Side-chain substitutions in a nanobody against a Pedobacter HD domain protein

A histidine on one of the target's helices stood out in this site, its ring able both to form hydrogen bonds and to stack against aromatic side chains. The target was an HD domain-containing protein from Pedobacter, and the binder was a nanobody. All structures and effects on binding were computed, and none has been tested by experiment.

Target sequence: MNTKTPINVHDSGKGMFNTRSGLLVDFNNPKAEMIISEDIAHALSRICRFGGHTLGHYSVAAHSLLVAALAPEGMKLEALMHDAAEAYVGDVIKPLKNLLGEVYESIEHAFESVIIEKYYLDGQLLKEIKKYDRCALEMEHAAYIKDDLSAYHHIHSLIVSEIGGNFQQYQLPEIFMCQLDKYQQQRLRNMEAPDNIYFI

Starting nanobody: QVQLQESGGGLVQPGGSLRLSCAASGSTISDFFTGWYRQDPGKGRELVALILPNDRIIYAGSVKGRFTISRDNAKNTVYLEMSSLKPEDTAVYYCNAFITGREGSYRSFWGQGTQVTVSS

Modelled complex:
Amino acid sequence: MNTKTPINVHDSGKGMFNTRSGLLVDFNNPKAEMIISEDIAHALSRICRFGGHTLGHYSVAAHSLLVAALAPEGMKLEALMHDAAEAYVGDVIKPLKNLLGEVYESIEHAFESVIIEKYYLDGQLLKEIKKYDRCALEMEHAAYIKDDLSAYHHIHSLIVSEIGGNFQQYQLPEIFMCQLDKYQQQRLRNMEAPDNIYFI
Amino acid sequence: QVQLQESGGGLVQPGGSLRLSCAASGSTISDFFTGWYRQDPGKGRELVALILPNDRIIYAGSVKGRFTISRDNAKNTVYLEMSSLKPEDTAVYYCNAFITGREGSYRSFWGQGTQVTVSS
């Protein structure tokens, strides 16, 4: 890659986008070299769930940690990363996504595919994550849309237990990166175990 | 719809043990997240231990290795075995059951609480 070639930031008609790290991302053809974990952690921590209509700040990064807390040990990597494409395409609420249709969905799918390949995510485990994602969604809706204090306590407690300490939303980029590294190392150790049979 | 009744709290010396019980009625709790929270006066409730519907267990770091949670589905009851108790464990302990991800809305049910006091 020739990093000395000037990047024309005014080429917005070509679907190009600079991320926080300075990488140039092509929405028409995303590639693994355009996507780094630091950009994902940064963006997901600043993207609000429910289009920002929550009582307080609740990010996609916090959501990802909750899903990881709910998920079994063998699929926490997939849980943490299941919404990583939203770092690039945003967290578009379901009713709006349904109206946007195939154009938006095909772009989202392209980013998902690159992320799955780059992070060696298991497609079957990602399908299984959907039930934990649903558990998280119902708790989050109760807590942050309906202001249910019990739901708020459950969410906070689960995340605290998963990360091993209390947290504030501004700390989530570092926490997300820490958990990503932890889950990747756990995946590698499990693959190298003398007995590779996993009990589900 | 679910009613929870705690028992087993009391006064105990540091290093001592207690067993809390939480009897559930109104619904079978096997499909619920079930567990224990505790609360000091003027503070929020904090997780102590939780059993997920798939029987996975989560402990707060401050109690791991000292507390054991279990569930008896036949008796519709959740237990918390507390050992090596410290003054910091003094709190009202609340049994909780909640359900989520069941084509419905999140629902949560609390017991009335039972006091645990660890003091010499």
């Amino acid at each position: 890659m020739n990093t000395k070639t000037p990047i024309n930031v005014h080429d917005s008609g070509k679907g190009m986008f600079n991320t926080r790290s300075g990488l140039l991302v092509d929405f028409n053809n995303p590639k693994a070299e355009m996507i780094i974990s630091e950009d994902i952690a940064h963006a997901l921590s600043r993207i609000c769930r429910f289009g920002g209509h929550t009582l307080g700040h609740y990010s996609v990064a916090a959501h990802s940690l909750l899903v990881a807390a709910l998920a079994p040990e063998g699929m926490k990597l997939e849980a943490l990363m299941h919404d990583a494409a939203e770092a690039y395409v945003g967290d578009v609420i379901k009713p709006l996504k349904n109206l946007l249709g195939e154009v938006y969905e095909s772009i989202e799918h392209a980013f998902e595919s690159v992320i799955i390949e780059k992070y060696y995510l298991d497609g079957q485990l990602l399908k299984e994550i959907k039930k934990y994602d649903r558990c998280a969604l119902e708790m989050e809706h109760a807590a942050y849309i309906k202001d249910d204090l019990s739901a708020y306590h459950h969410i906070h407690s689960l995340i605290v237990s998963e990360i091993g300490g209390n947290f504030q939303q501004y700390q989530l980029p570092e926490i997300f990166m820490c958990q990503l590294d932890k889950y990747q190392q756990q995946r590698l150790r499990n693959m190298e175990a003398p007995d590779n049979i996993y009990f589900i | 719809q679910v009613q929870l009744q705690e028992s087993g709290g009391g006064l105990v010396q540091p290093g001592g043990s207690l067993r809390l019980s939480c009897a559930a009625s109104g619904s079978t709790i096997s499909d619920f997240f079930t567990g224990w929270y505790r609360q000091d006066p003027g503070k929020g409730r904090e997780l102590v231990a939780l059993i997920l519907p798939n029987d996975r267990i989560i402990y707060a770091g401050s109690v791991k290795g000292r507390f054991t949670i279990s569930r008896d589905n036949a008796k519709n009851t959740v237990y918390l075995e507390m050992s090596s108790l410290k003054p910091e464990d003094t709190a009202v302990y609340y049994c909780n059951a909640f359900i989520t991800g069941r084509e419905g809305s999140y629902r949560s049910f609390w017991g009335q609480g039972t006091q645990v006091t660890v003091s010499s």

Residues were numbered sequentially along each chain, without antibody numbering. The histidine, His154, met the nanobody's framework residues Tyr37 and Trp110, along with Asn96, Phe98, Tyr106 and Ser108 of its CDR3 loop. That loop also covered the target's Cys135, Glu138 and Met139, while CDR1 and CDR2 lay near its Leu70. Each design was made from the best one so far, called the parent, and compared with it.

The first design changed Phe98 to Glu and Gly101 to Arg in CDR3, and scored far below the parent. No reliable binding mode emerged. Phe98 had rested against the target's Met139 and His154, and the backbone of Gly101 had hydrogen-bonded to its Glu138. A carboxylate was probably a poor replacement for a ring beside methionine, although either substitution could have been responsible.

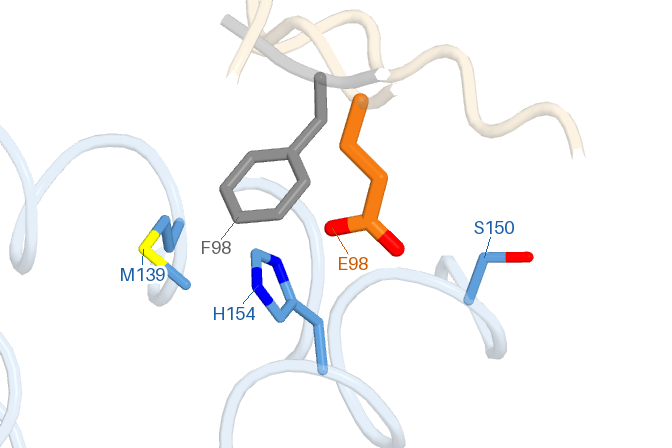
Phe98 to Glu is shown near the target's Met139, Ser150 and His154, with the old side chain gray, the new one orange and target residues blue. In every panel, a dashed line is a polar contact in that particular model; the description keeps to bonds found in a majority of the models.

Thr100 to Val and Tyr106 to Phe, both in CDR3, together ranked higher. Each removed a hydroxyl. Thr100 had hydrogen-bonded to the backbone of the target's Cys135, whereas valine simply packed against Glu138 and Met139. Phe106 gave up tyrosine's hydrogen bonds to Ala151 and His154 but stayed among Met139, Ala142, Ala151 and His154, now also reaching Ser150. This largely nonpolar patch may have preferred greasier side chains, though the two effects were not separated. The design became the parent.

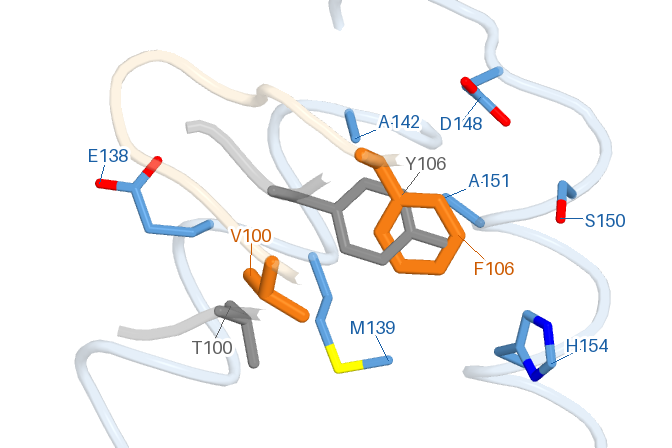
Tyr106 to Phe and Thr100 to Val appear with the target's Glu138, Met139, Ala142, Ala151 and His154.

Next came Leu52 to Phe in CDR2 with Phe106 to Ala, which ranked much lower. The new ring at 52 packed against the target's Leu70, which leucine had only grazed. Alanine at 106, however, merely brushed Ala142 and Asp148, losing the broad contact made by phenylalanine. The vacated space seemed the likelier cause.

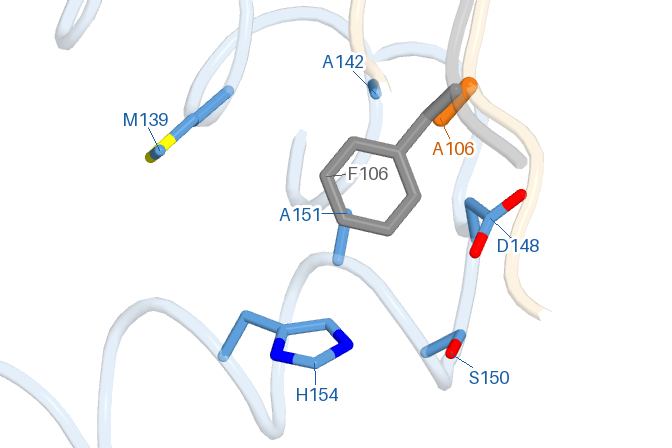
Phe106 to Ala is shown among the target's Met139, Ala142, Asp148, Ala151 and His154.

A design pairing Asn96 to Ile with Ser108 to Ala, at the two ends of CDR3, scored well below the parent. Its position on the target could not be modeled with confidence. Asn96 had been at the edge of the target's His154, and Ser108 had hydrogen-bonded to Ser150 and His154. Removing both polar groups may have left the histidine with a less suitable surface to face.

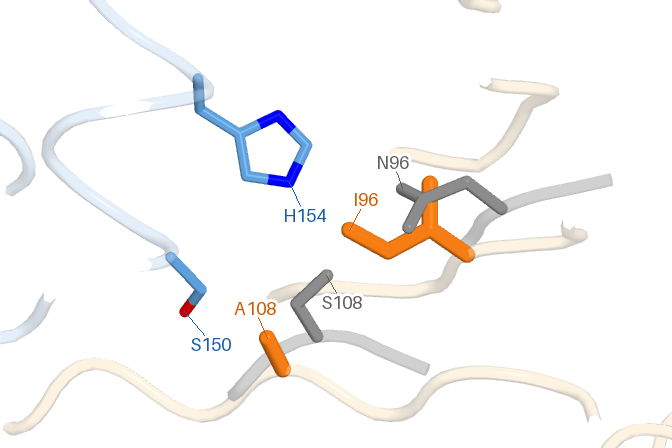
Ser108 to Ala and Asn96 to Ile appear beside the target's Ser150 and His154.

Changing Val100 to Arg and Gly101 to Asn put the design far lower in the ranking. Valine's packing against the target's Glu138 and Met139 gave way to glancing contacts with Arg134, Cys135 and Glu138, and Asn101 found no consistent partner. The nanobody shifted, and its Arg56 lost hydrogen bonds to the backbone of Leu70 and Ala71. A long, charged side chain may have fitted badly where a compact one had sat, even with a glutamate nearby.

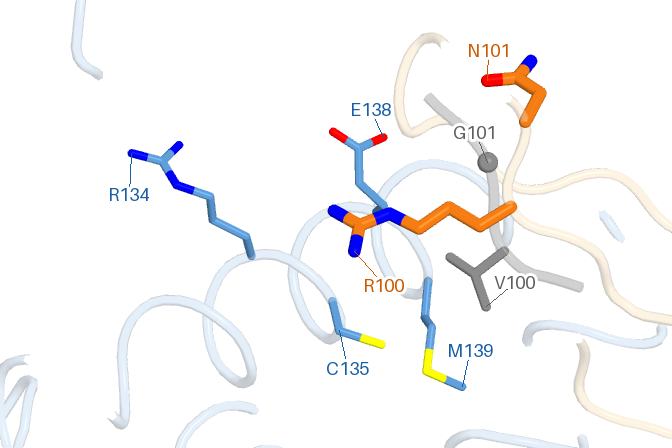
Val100 to Arg and Gly101 to Asn are drawn with the target's Arg134, Cys135, Glu138 and Met139.

Phe106 to Glu, made alone, scored far below the parent and yielded no dependable complex. The ring had filled the space between the target's Met139, Ala142, Ser150, Ala151 and His154. Glutamate offered less nonpolar surface and would probably have had to bury its charge there, close to the target's acidic Asp148.

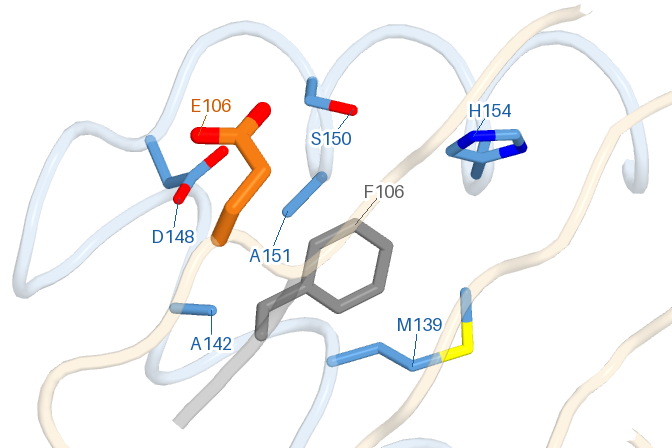
Phe106 to Glu, overlaid on the parent's pose, is shown with the target's Met139, Ala142, Asp148 and His154.

With Ser105 changed to Arg and Ser108 to Thr in CDR3, the design ranked lower. Arginine, like the serine before it, made only marginal contact with the target's Lys146, but brought a like charge near it. Threonine preserved the hydrogen bond to His154 and lost the one to Ser150. Either change could have accounted for the decline.

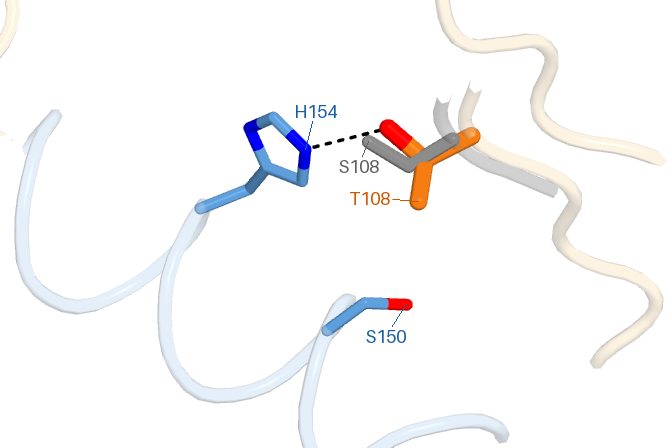
Ser108 to Thr appears next to the target's Ser150 and His154.

The single CDR2 substitution Arg56 to Asn scored above the parent. Arginine had hydrogen-bonded to the backbone of the target's Leu70 and Ala71 and lain against Ala71 and Pro72, but its positive charge was close to Lys76. The shorter, neutral asparagine hydrogen-bonded to Tyr132 instead. Relief of charge repulsion, together with the new bond, plausibly outweighed the lost contacts. This design became the parent, retaining Val100 and Phe106.

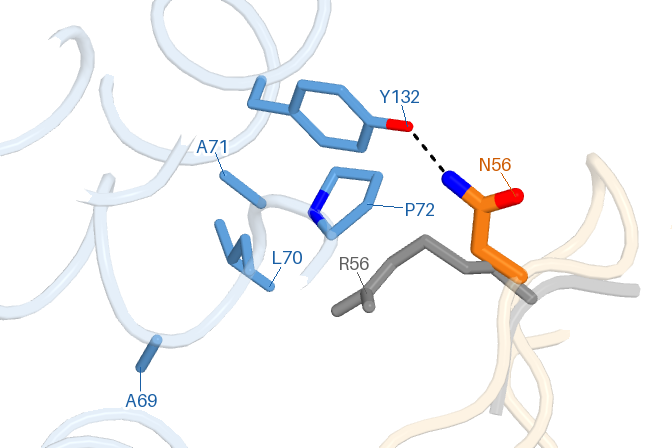
Arg56 to Asn is shown with the target's Leu70, Ala71, Pro72 and Tyr132.

Gly101 to Tyr combined with Gly104 to His ranked far lower. Tyr101 hardly engaged the target's Glu138. His104 kept glycine's backbone hydrogen bond to Glu138 and added side-chain contacts with Glu138 and His141, but lost the backbone bond to His141. The nanobody's Glu103 also lost its backbone bonds to Glu138 and Lys146, and Val100 left Met139. Replacing two flexible glycines may have distorted the CDR3 tip.

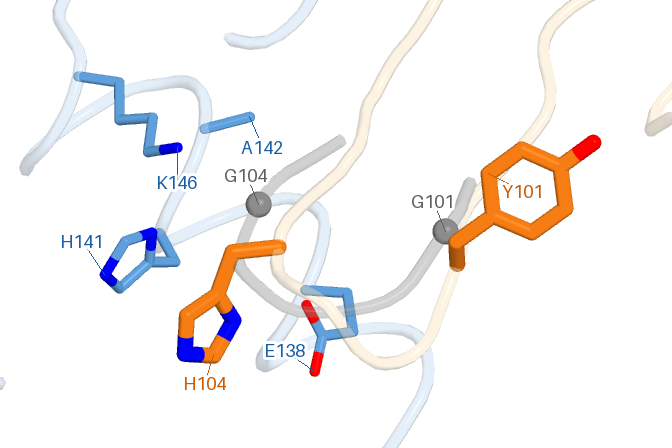
Gly104 to His and Gly101 to Tyr are drawn with the target's Glu138, His141, Ala142 and Lys146.

A design carrying only Phe106 to Asn fell far below the parent. Asparagine packed against the target's Ala142 alone, abandoning Met139, Ser150, Ala151 and His154, and the framework's Tyr37 no longer packed against His154. New backbone hydrogen bonds elsewhere did not compensate. Since a neutral amide also fared poorly, this position apparently needed the bulk of a ring as well as an absence of charge.

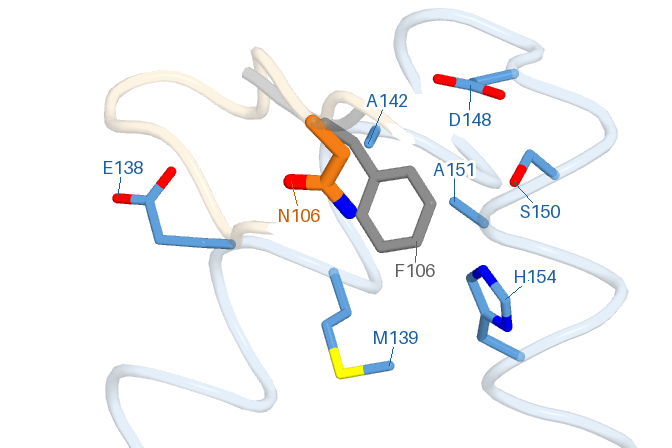
Phe106 to Asn appears among the target's Met139, Ala142, Ser150, Ala151 and His154.

Gly104 to Lys, on its own, ranked much lower. Glycine's backbone had hydrogen-bonded to the target's Glu138 and His141, whereas lysine only skimmed Lys146. The nanobody's Glu103 again lost its backbone bonds, and Phe106 came away from Met139. Both replacements at 104 thus accompanied a disturbed loop, suggesting that glycine allowed a close approach or a bend that larger residues could not.

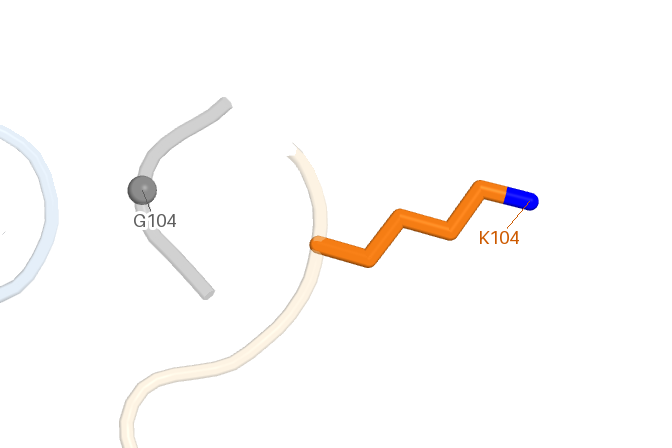
Gly104 to Lys is shown with the parent overlaid on the new pose and no target residue near enough to draw.

Asn56 to Met in CDR2 and Phe98 to Ser in CDR3 together scored far below the parent, with no trustworthy placement on the target. Methionine could not be expected to reproduce asparagine's hydrogen bond to the target's Tyr132, and serine was probably too small to span Met139 and His154. The share due to each remained unknown.

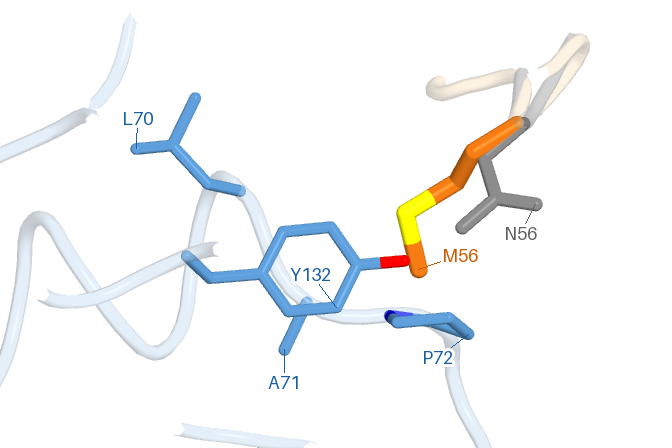
Asn56 to Met, overlaid on the parent's pose, is shown near the target's Leu70, Pro72 and Tyr132.

The pair Leu52 to Lys and Gly101 to Ala also ranked far lower, and the modeled binding mode was uncertain. In this parent, Leu52 packed against the target's Tyr132, a nonpolar contact that a charged lysine might have spoiled. Gly101 had only grazed Glu138, so its contacts explained little, although even a methyl group could have restricted the loop.

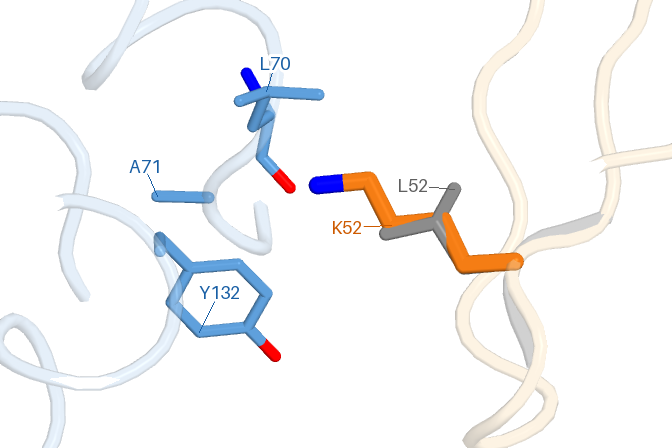
Leu52 to Lys, overlaid on the parent's pose, appears with the target's Leu70, Ala71 and Tyr132.

Phe98 to Asp, with no other change, scored far below the parent and produced no convincing complex. This isolated a position previously altered only in pairs. As with glutamate and serine, the likely problem was the loss of an aromatic ring against the target's Met139 and His154.

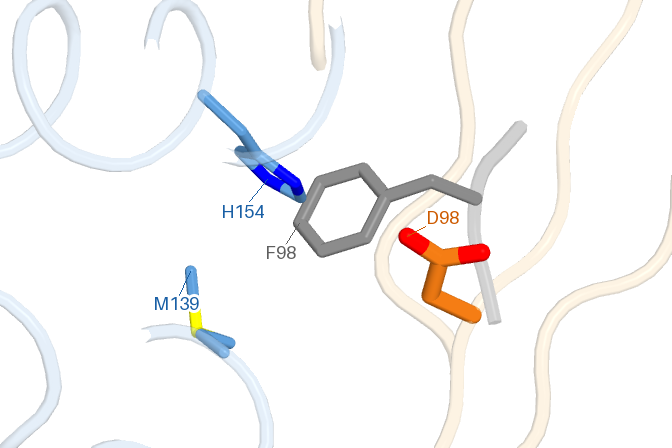
Phe98 to Asp is drawn beside the target's Met139 and His154.

In CDR1, Phe33 to Val ranked far lower. Phenylalanine had packed against the target's Cys135, while valine made no persistent contact. Nonpolar character alone was evidently not enough, probably because the shorter side chain could not reach the helix.

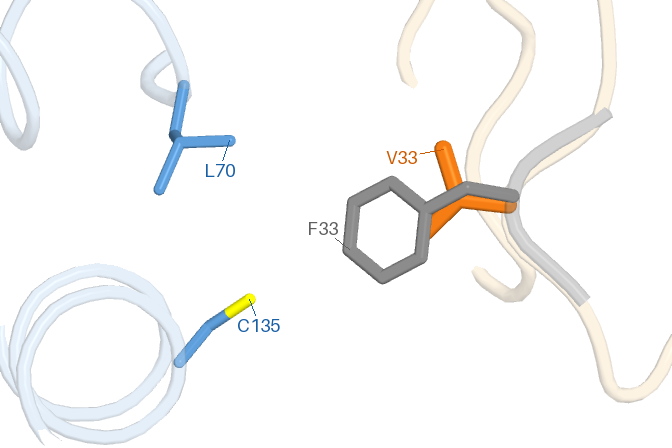
Phe33 to Val is shown with the target's Leu70 and Cys135.

The best design overall carried Arg56 to Asn, Thr100 to Val and Tyr106 to Phe. It scored far above the starting nanobody, and its interface was predicted with confidence.

Final nanobody: QVQLQESGGGLVQPGGSLRLSCAASGSTISDFFTGWYRQDPGKGRELVALILPNDNIIYAGSVKGRFTISRDNAKNTVYLEMSSLKPEDTAVYYCNAFIVGREGSFRSFWGQGTQVTVSS

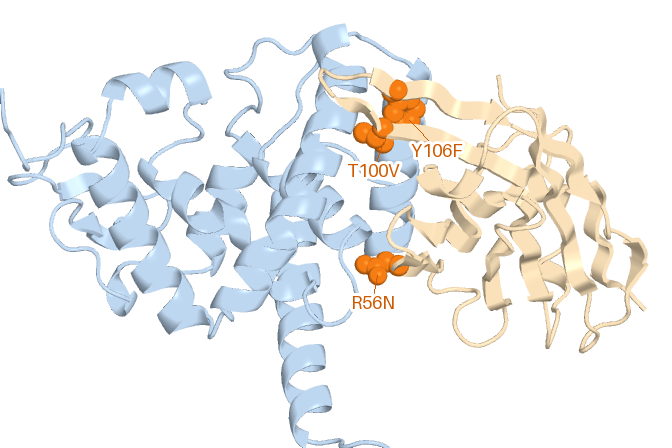
The final complex is shown with the target pale blue, the nanobody pale orange and the side chains that differ from the start as orange spheres.

The predictions favored aromatic rings at nanobody positions 98 and 106, covering the target's Met139 and His154, and at 33, reaching Cys135. A compact, nonpolar valine suited position 100, although it was introduced only together with Phe106. Glycine at 104 was favored for holding the CDR3 backbone against Glu138 and His141. In CDR2, a neutral hydrogen-bonding side chain at 56 was preferred for the target's Tyr132, with Leu52 alongside. The nanobody's Tyr37, Ser108 and Trp110 completed the modeled surround of His154, and its Lys64 formed a salt bridge with Glu73.

The predictions argued against small or charged replacements for the rings, bulk at 104, and positive charge near the target's Lys76. Keeping Leu52, Gly101 and Ser108 also looked prudent, though each was changed only alongside another residue. Overall, they favored close nonpolar packing and an undisturbed CDR3 backbone over simply adding hydrogen bonds.